Changes to a minibinder against a gamma-glutamylcyclotransferase AIG2-like domain

A glutamate flanked by a valine and an isoleucine marks the binding site on this target, a gamma-glutamylcyclotransferase AIG2-like domain-containing protein. All structures and binding outcomes here are computed, and none comes from an assay.

Target: MSLYFAYGSCMNQEDLARSRVQATYVGTAVLRNYRLAFSRYSTYRGGGVADIVREPGEFVEGVLYEVGDFHALDRREGAPFVYRRRKVRVYPESLGGRWRWAWTYEVVEKSPVEIAPSREYALLIWEGARALSLEYRRKLKENLLGRMGEFL

Starting binder, 65 residues: MSLEEIRKAIDEADFLVYDNGKFVVFRVRVKGKWQYFFVPLKNIKNPAELRRAVEAVKREARRIA

Predicted complex (target, then binder):
Amino acid sequence: MSLYFAYGSCMNQEDLARSRVQATYVGTAVLRNYRLAFSRYSTYRGGGVADIVREPGEFVEGVLYEVGDFHALDRREGAPFVYRRRKVRVYPESLGGRWRWAWTYEVVEKSPVEIAPSREYALLIWEGARALSLEYRRKLKENLLGRMGEFL
Amino acid sequence: MSLEEIRKAIDEADFLVYDNGKFVVFRVRVKGKWQYFFVPLKNIKNPAELRRAVEAVKREARRIA
Repeated sequence: MSLYFAYGSCMNQEDLARSRVQATYVGTAVLRNYRLAFSRYSTYRGGGVADIVREPGEFVEGVLYEVGDFHALDRREGAPFVYRRRKVRVYPESLGGRWRWAWTYEVVEKSPVEIAPSREYALLIWEGARALSLEYRRKLKENLLGRMGEFL
Repeated sequence: MSLEEIRKAIDEADFLVYDNGKFVVFRVRVKGKWQYFFVPLKNIKNPAELRRAVEAVKREARRIA
């Protein structure tokens, strides 16, 4: 069994199940010194898709799953060409400051400019963030609204 | 660069400058719809970096089209 850290649409367990991913929710965690980004366009999603980029002093919260293998996730993420699987250190809320290795997906070819997510895709992320801290959810809502062009 | 300096330097009617102090937002018409692109404001310190950002937005818009 391996730990998988999800920070985008895969936090949405209903959406994850549509890809026949067998994953057991085990809690939430923090990925330090990264920020959420939208660094690749997806025709399927109709907009930018979630990614992580190094950003000292920032953090990303996400959901932890236990998985037996990554075949379905790799297929869903178009690995290794669209996203690649890599290990990151995450800080599970349940461990009081201790970290664990977890697998996550990162965009392989990042656009030099970020692309707005579609409203539908942003809602998948927002709905999947239900278990995350209130502080992070507030920041995430502002981030998603700001990217969707809510400046008209 | 400040947002006002960026606005004055952009010669294209379809570019908007928008921020919360963190990103410059550009919009481009792609396939009959507005597509919005984001560049960290901190990455645009001078006119050369602005030109590179604008060219990157145009290139990405063409990839999407």

The binder's third strand forms backbone hydrogen bonds with that glutamate, target E114, and with target A116. Its second helix covers target S111, P112, V113 and I115. Every change below is in the binder, and every contact partner belongs to the target.

Trial 1 tests V25F+V39Q+A53K. V25, in the second strand, has no steady contact, third-strand V39 rests on V113, and helical A53 grazes it. As I see it, this is a large predicted loss for binding. No reliable complex emerges, perhaps because polar side chains suit the greasy V113 poorly.

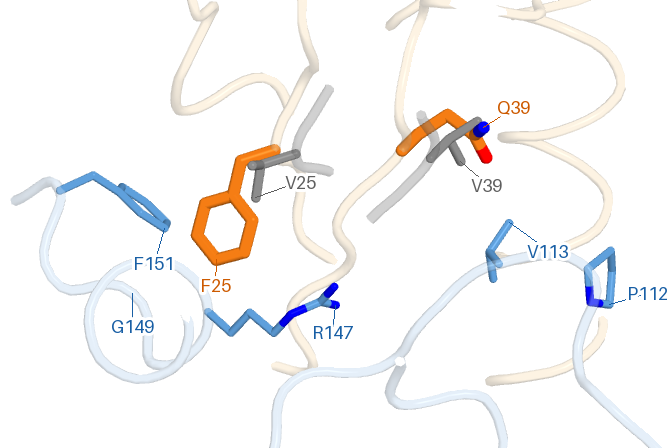
V25F+V39Q, overlaid on the earlier pose near target P112, V113 and F151, with old side chains gray, new ones orange and target residues blue. These views use one predicted model apiece and draw its polar contacts as dashes; the text goes by what most predictions agree on, which may be fewer bonds.

Trial 2 tests N20Q+Y36D+F38R. First-strand N20 has no steady contact. In the pairing strand, Y36 leans on F151, and binder F38 on E114, A116, G146 and R147. The set seems to help predicted binding and becomes the running best. The pose shifts but the backbone pairing holds. D36 forms a salt bridge with R147, while R38 forms one with E114 and hydrogen-bonds to N143's side chain and backbone. Q20 brushes the stretch around N143. Complementary charges probably suit this surface better than aromatic rings, though no change is isolated.

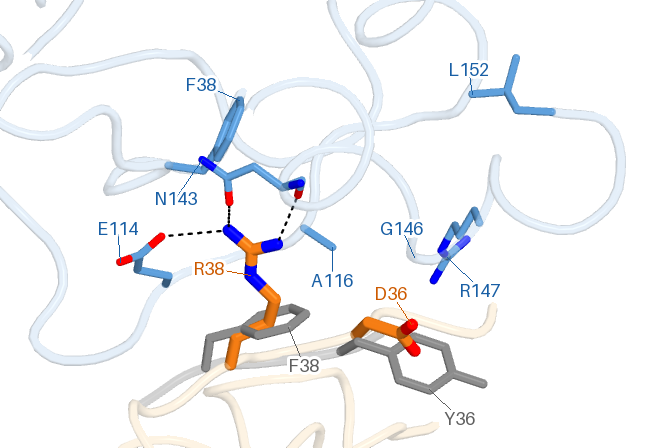
F38R+Y36D with target E114, A116, N143 and R147.

Trial 3 tests Q35E+F37Q+R38Y+E60D. Third-strand Q35 and F37 lie against I115, R38 holds E114 and N143, and helical E60 hydrogen-bonds to S111. The variant is predicted to be a much looser binder than the running best. Its placement is uncertain, plausibly because it gives up both the arginine's charge and the ring covering I115.

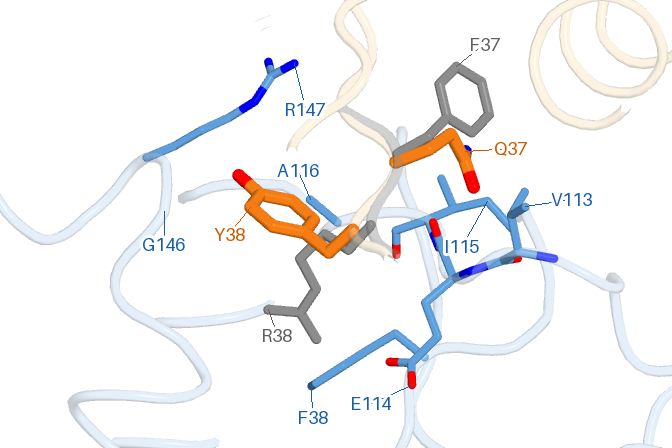
R38Y+F37Q, overlaid on the earlier pose near target E114 and I115.

Trial 4 tests F37Y+R38H+A56F, at residues touching I115, E114 with N143, and P112, respectively. I read this as a major predicted loss, with no dependable pose. Histidine is shorter than arginine and mostly neutral, and phenylalanine may crowd the helix against P112.

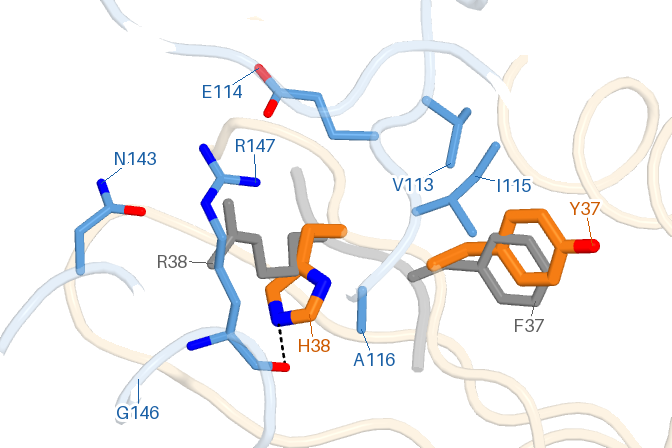
R38H+F37Y with target E114, I115 and N143.

Trial 5 tests R38L+V57F+I64F. R38 bridges to E114, while helical V57 and I64 rest on V113 and Y41. These changes seem to hurt predicted binding badly, and no convincing complex forms. Leucine cannot make arginine's polar bonds, and the rings may be too bulky.

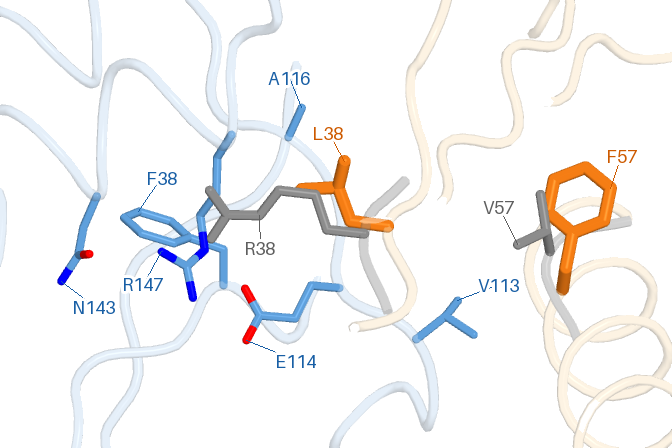
R38L+V57F with target V113, E114 and N143.

Trial 6 tests F37W+V57I+E60T+I64W, where the old residues meet I115, V113, S111 and Y41, in that order. The result is expected to be a far weaker binder. W37 and I57 find hydrophobic partners, but the pose moves, T60 loses the S111 hydrogen bond and W64 leaves Y41 for E109 and S111. R38 is retained, so the added bulk or the shortened position 60 may be responsible.

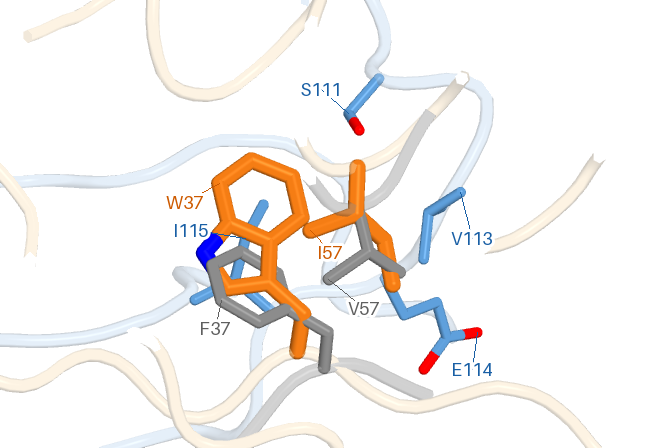
F37W+V57I with target V113 and I115.

Trial 7 tests D36K+V39Y+V57A+E60S. D36 pairs with R147, both valines touch V113, and E60 bonds to S111. To my eye, this is a steep predicted loss. The binder finds no trustworthy position. Lysine would face a like charge in R147, and the other changes probably disturb the fit around V113.

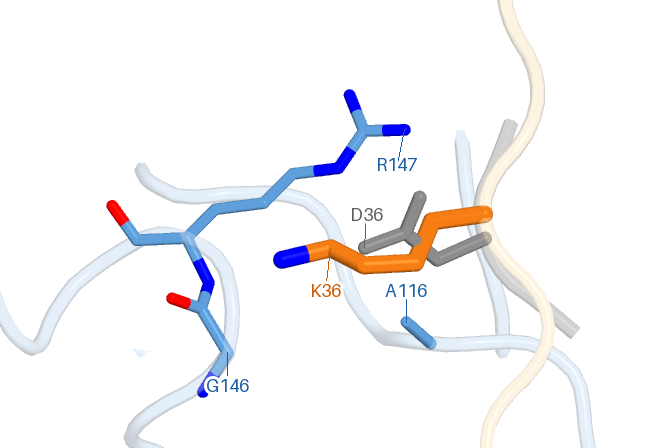
D36K, overlaid on the earlier pose near target A116 and R147.

Trial 8 tests Q20I+F23W+F37I+R38Y. Q20 and second-strand F23 make only glancing contacts, F37 covers I115, and R38 binds E114 and N143. Predicted binding appears to suffer greatly. In a shifted pose, I20 meets R147, W23 meets E114 and I37 moves to V113. Y38 keeps the backbone pairing, but packing seems a poor substitute for arginine's polar bonds.

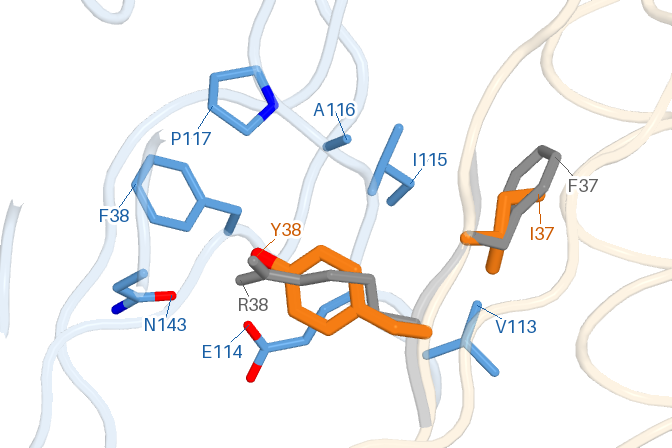
R38Y+F37I with target V113, E114, I115 and N143.

Trial 9 tests I10V+W34F+P40L+P47M, in a loop, at both ends of the third strand and in the second helix. None of these residues has a steady contact. The variant is predicted to bind more tightly and becomes the running best. L40 now lies against R35, F34 grazes R147, and V10 and M47 remain out of contact. Binder F23 and A56 gain packing on E114 and V113, while E60 loses V113. Leucine may help by covering the aliphatic stem of R35, though effects on the fold could also contribute.

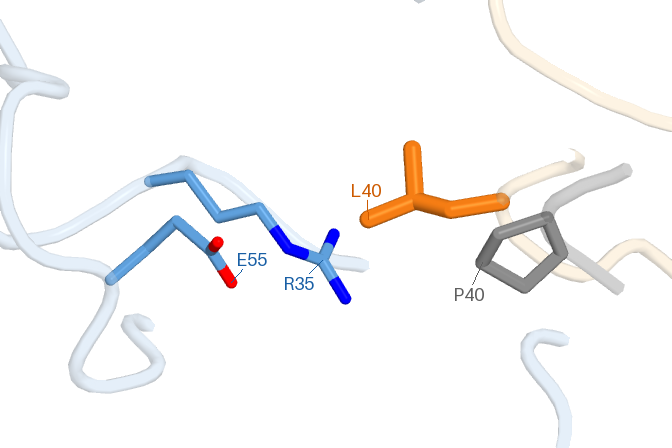
P40L with target R35 and E55.

Trial 10 tests D36P+A53S+I64F. D36 pairs with the A116 backbone, A53 skims V113, and I64 touches Y41. I take this as a large predicted loss. All three contacts persist in the model, but binder Q35 loses I115 and A56 loses V113. Proline fits poorly in paired strands, yet the contacts do not fully explain the drop.

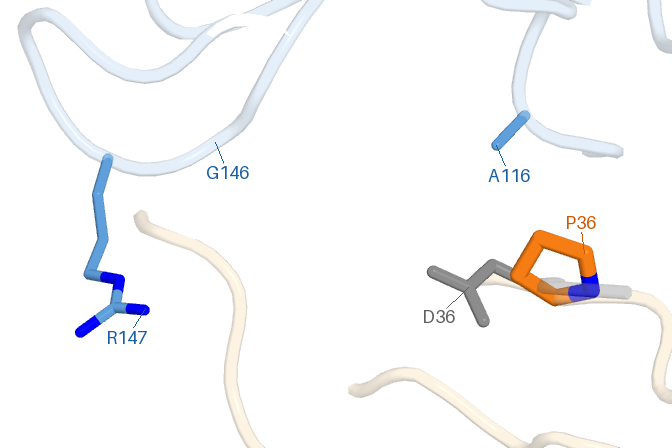
D36P with target A116 and R147.

Trial 11 tests F23M+R27E+F37L+R38Y. F23 touches E114, second-strand R27 sits near the like-charged R147, F37 covers I115, and R38 holds E114 and N143. The combination seems very harmful to predicted binding and yields no reliable pose. Any relief of repulsion at position 27 is apparently outweighed by the other changes.

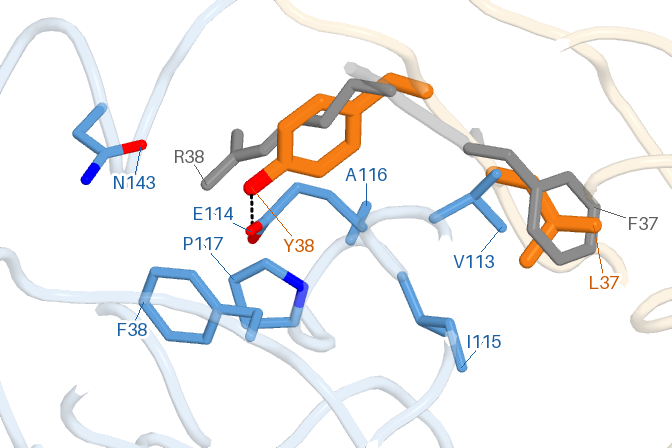
R38Y+F37L with target E114, I115 and N143.

Trial 12 tests R38L+E60D+I64N, replacing the partners of E114 and N143, of S111, and of Y41. The binder is predicted to become much looser, and its position is unresolved. The salt bridge to E114 is no longer possible, aspartate may fall short of S111, and asparagine offers Y41 little hydrophobic surface.

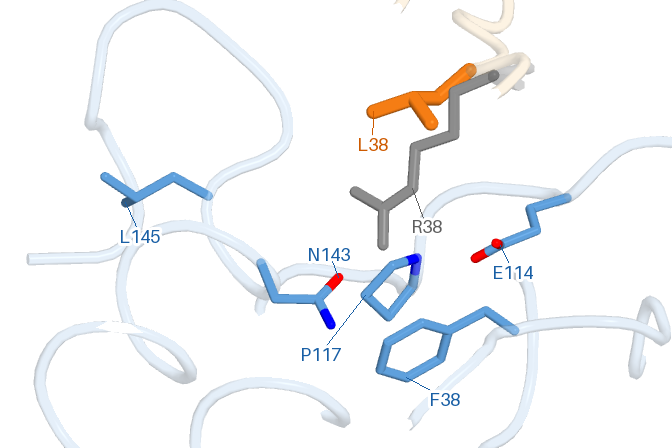
R38L, overlaid on the earlier pose near target E114 and N143.

Trial 13 tests Q20L+F37R+R38S. Q20 here hydrogen-bonds to the backbone of E142 and L145, while F37 and R38 hold I115 and E114. In my reading, this is a severe predicted loss, without a credible complex. Leucine's side chain cannot hydrogen-bond, and moving the arginine one place along a strand probably points it at the hydrophobic face.

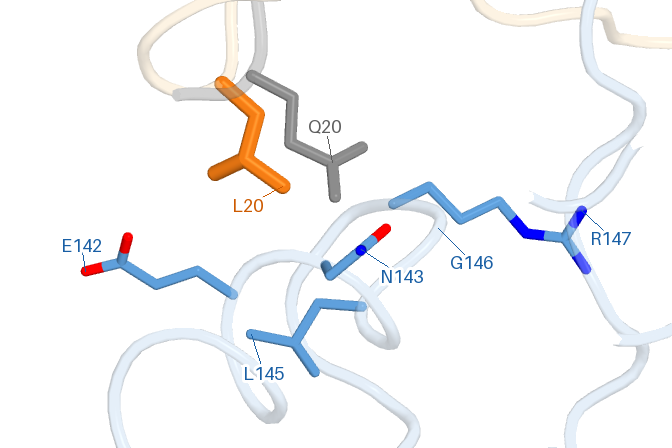
Q20L, overlaid on the earlier pose near target E142, L145 and G146.

Trial 14 tests F23V+F37V+R38L+K42R. F23 and R38 contact E114, F37 contacts I115, and loop residue K42 pairs with E55. The set seems to weaken predicted binding sharply. R42 keeps its salt bridge but nears the like-charged R35. The pose shifts, V37 moves to V113, and binder A56 and V57 lose that valine. L38 rests on E114 without side-chain polar bonds, a likely part of the cost.

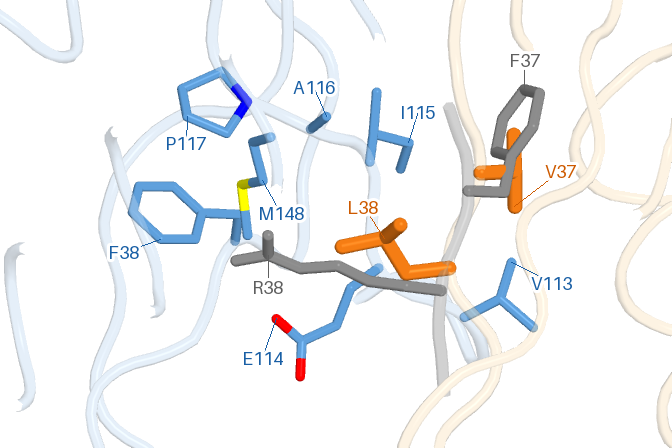
R38L+F37V with target V113, E114 and I115.

Trial 15 tests A13P+K42R+N43K, all in loops. Only K42 has a steady contact, its salt bridge with E55. The variant is expected to be a tighter binder and becomes the running best. R42 and K43 both pair with E55, P13 makes no steady contact, and binder R27 no longer crowds R147. The second positive charge is a plausible cause, although proline may also stiffen its loop.

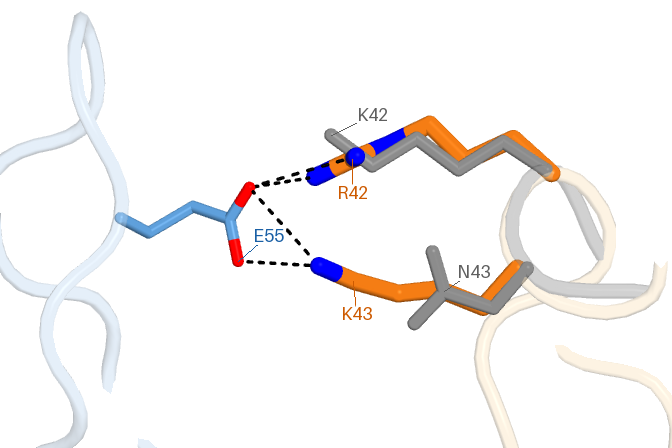
K42R+N43K with target E55.

Trial 16 tests Q35F+R38H+K43R+E60Y. Q35 touches I115, R38 binds E114 and N143, K43 pairs with E55, and E60 lies on S111 and I115. I see a large predicted loss. The pose shifts, with F35 and Y60 reaching Y41 and R43 keeping E55 but approaching R35. H38 bonds to the R147 backbone, which apparently does not make up for arginine's lost bonds.

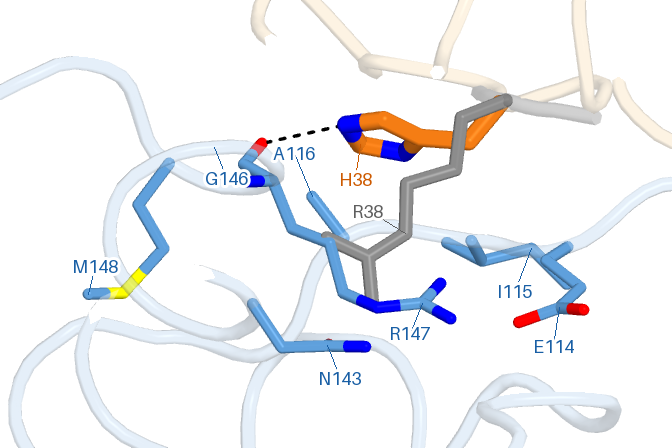
R38H with target E114, A116, N143 and R147.

Trial 17 tests D36E+R42M+R59Y+E60I. D36 pairs with A116, R42 bridges to E55, helical R59 grazes P112, and E60 touches S111 and I115. These changes seem to hurt predicted binding. E36 preserves the pairing, but M42 and Y59 have no steady partner and I60 keeps only I115. Losing a bridge to E55 may contribute, despite a new one between binder K22 and E58.

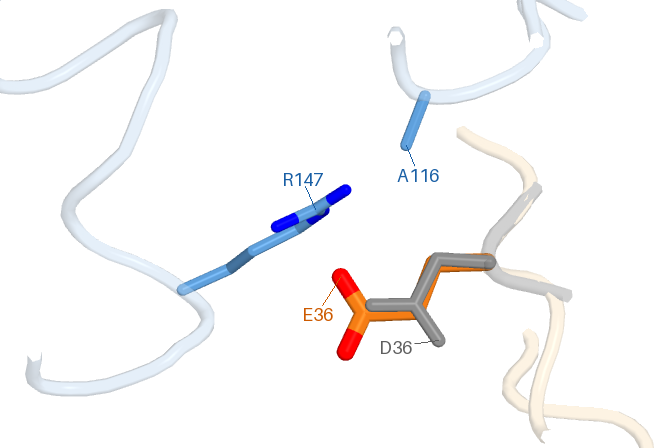
D36E with target A116 and R147.

Trial 18 tests R38L+L40Y+A53P+I64L, at residues meeting E114 with N143, R35, V113 (lightly) and Y41. The predicted outcome is a far looser binder. L64 keeps Y41, Y40 trades R35 for E114, and L38 packs against E114, A116 and M148. The missing polar bonds probably matter, and proline may distort the helix.

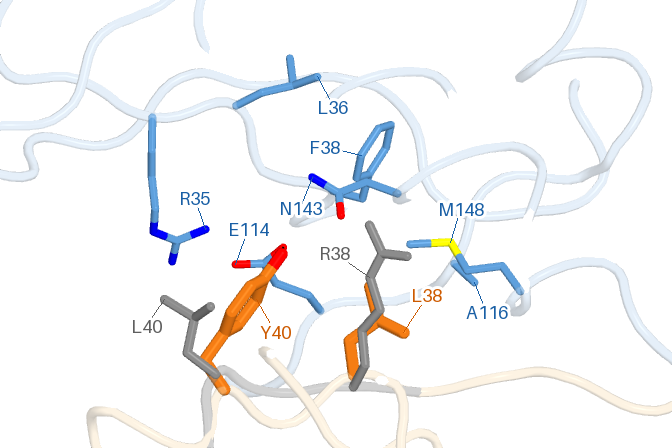
R38L+L40Y with target R35, E114 and M148.

Trial 19 tests Q20Y+F23S+E60M+I64M. Q20 rests on G146, F23 on E114, E60 on S111 and I115, and I64 on Y41. I count this as a heavy predicted loss. Y20 bonds to the backbone of E142 and N143, and the methionines keep I115 and Y41. However, S23 loses contact, and the salt bridges from binder R38 and K43 disappear. F23 may help hold the arginine against E114.

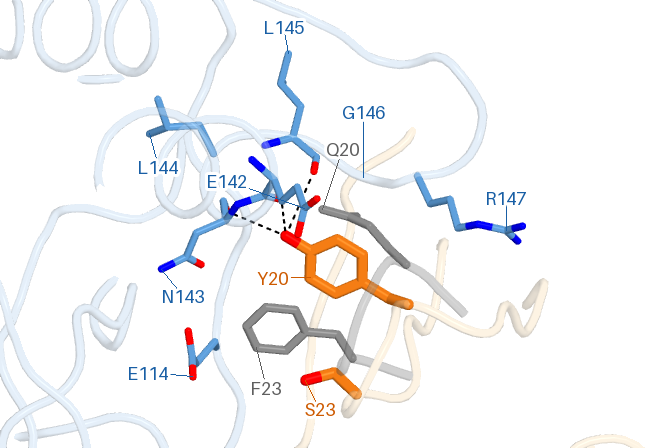
Q20Y+F23S with target E114, E142 and N143.

The best design overall comes from trial 15 and carries the changes of trials 2, 9 and 15. It is predicted to bind far better than the start, with a confidently modelled interface.

Final binder: MSLEEIRKAVDEPDFLVYDQGKFVVFRVRVKGKFQDFRVLLRKIKNMAELRRAVEAVKREARRIA

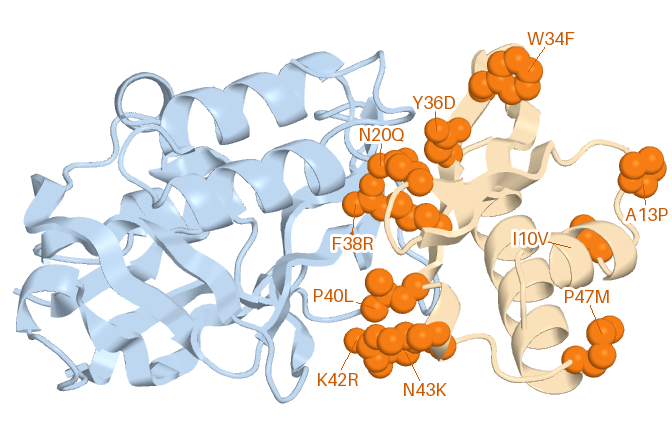
The final complex, with the target pale blue, the binder pale orange and side chains that differ from the start as orange spheres.

The predictions favor a binder whose positions 36 and 38 pair with the backbone of target A116 and E114. Position 38 is best served by arginine, which reaches both E114 and N143. Every variant replacing it fares far worse in the models, though always alongside other changes. Around it, the predictions favor binder F23 against E114, F37 over I115, compact A56 and V57 on V113, E60 beside S111, and I64 on Y41. At the edges, they favor glutamine at 20 near G146, leucine at 40 on R35, and positive side chains at 42 and 43 facing E55. They disfavor combinations that add bulk to the helix face, put polar groups against V113 or I115, or trade salt bridges for hydrophobic packing.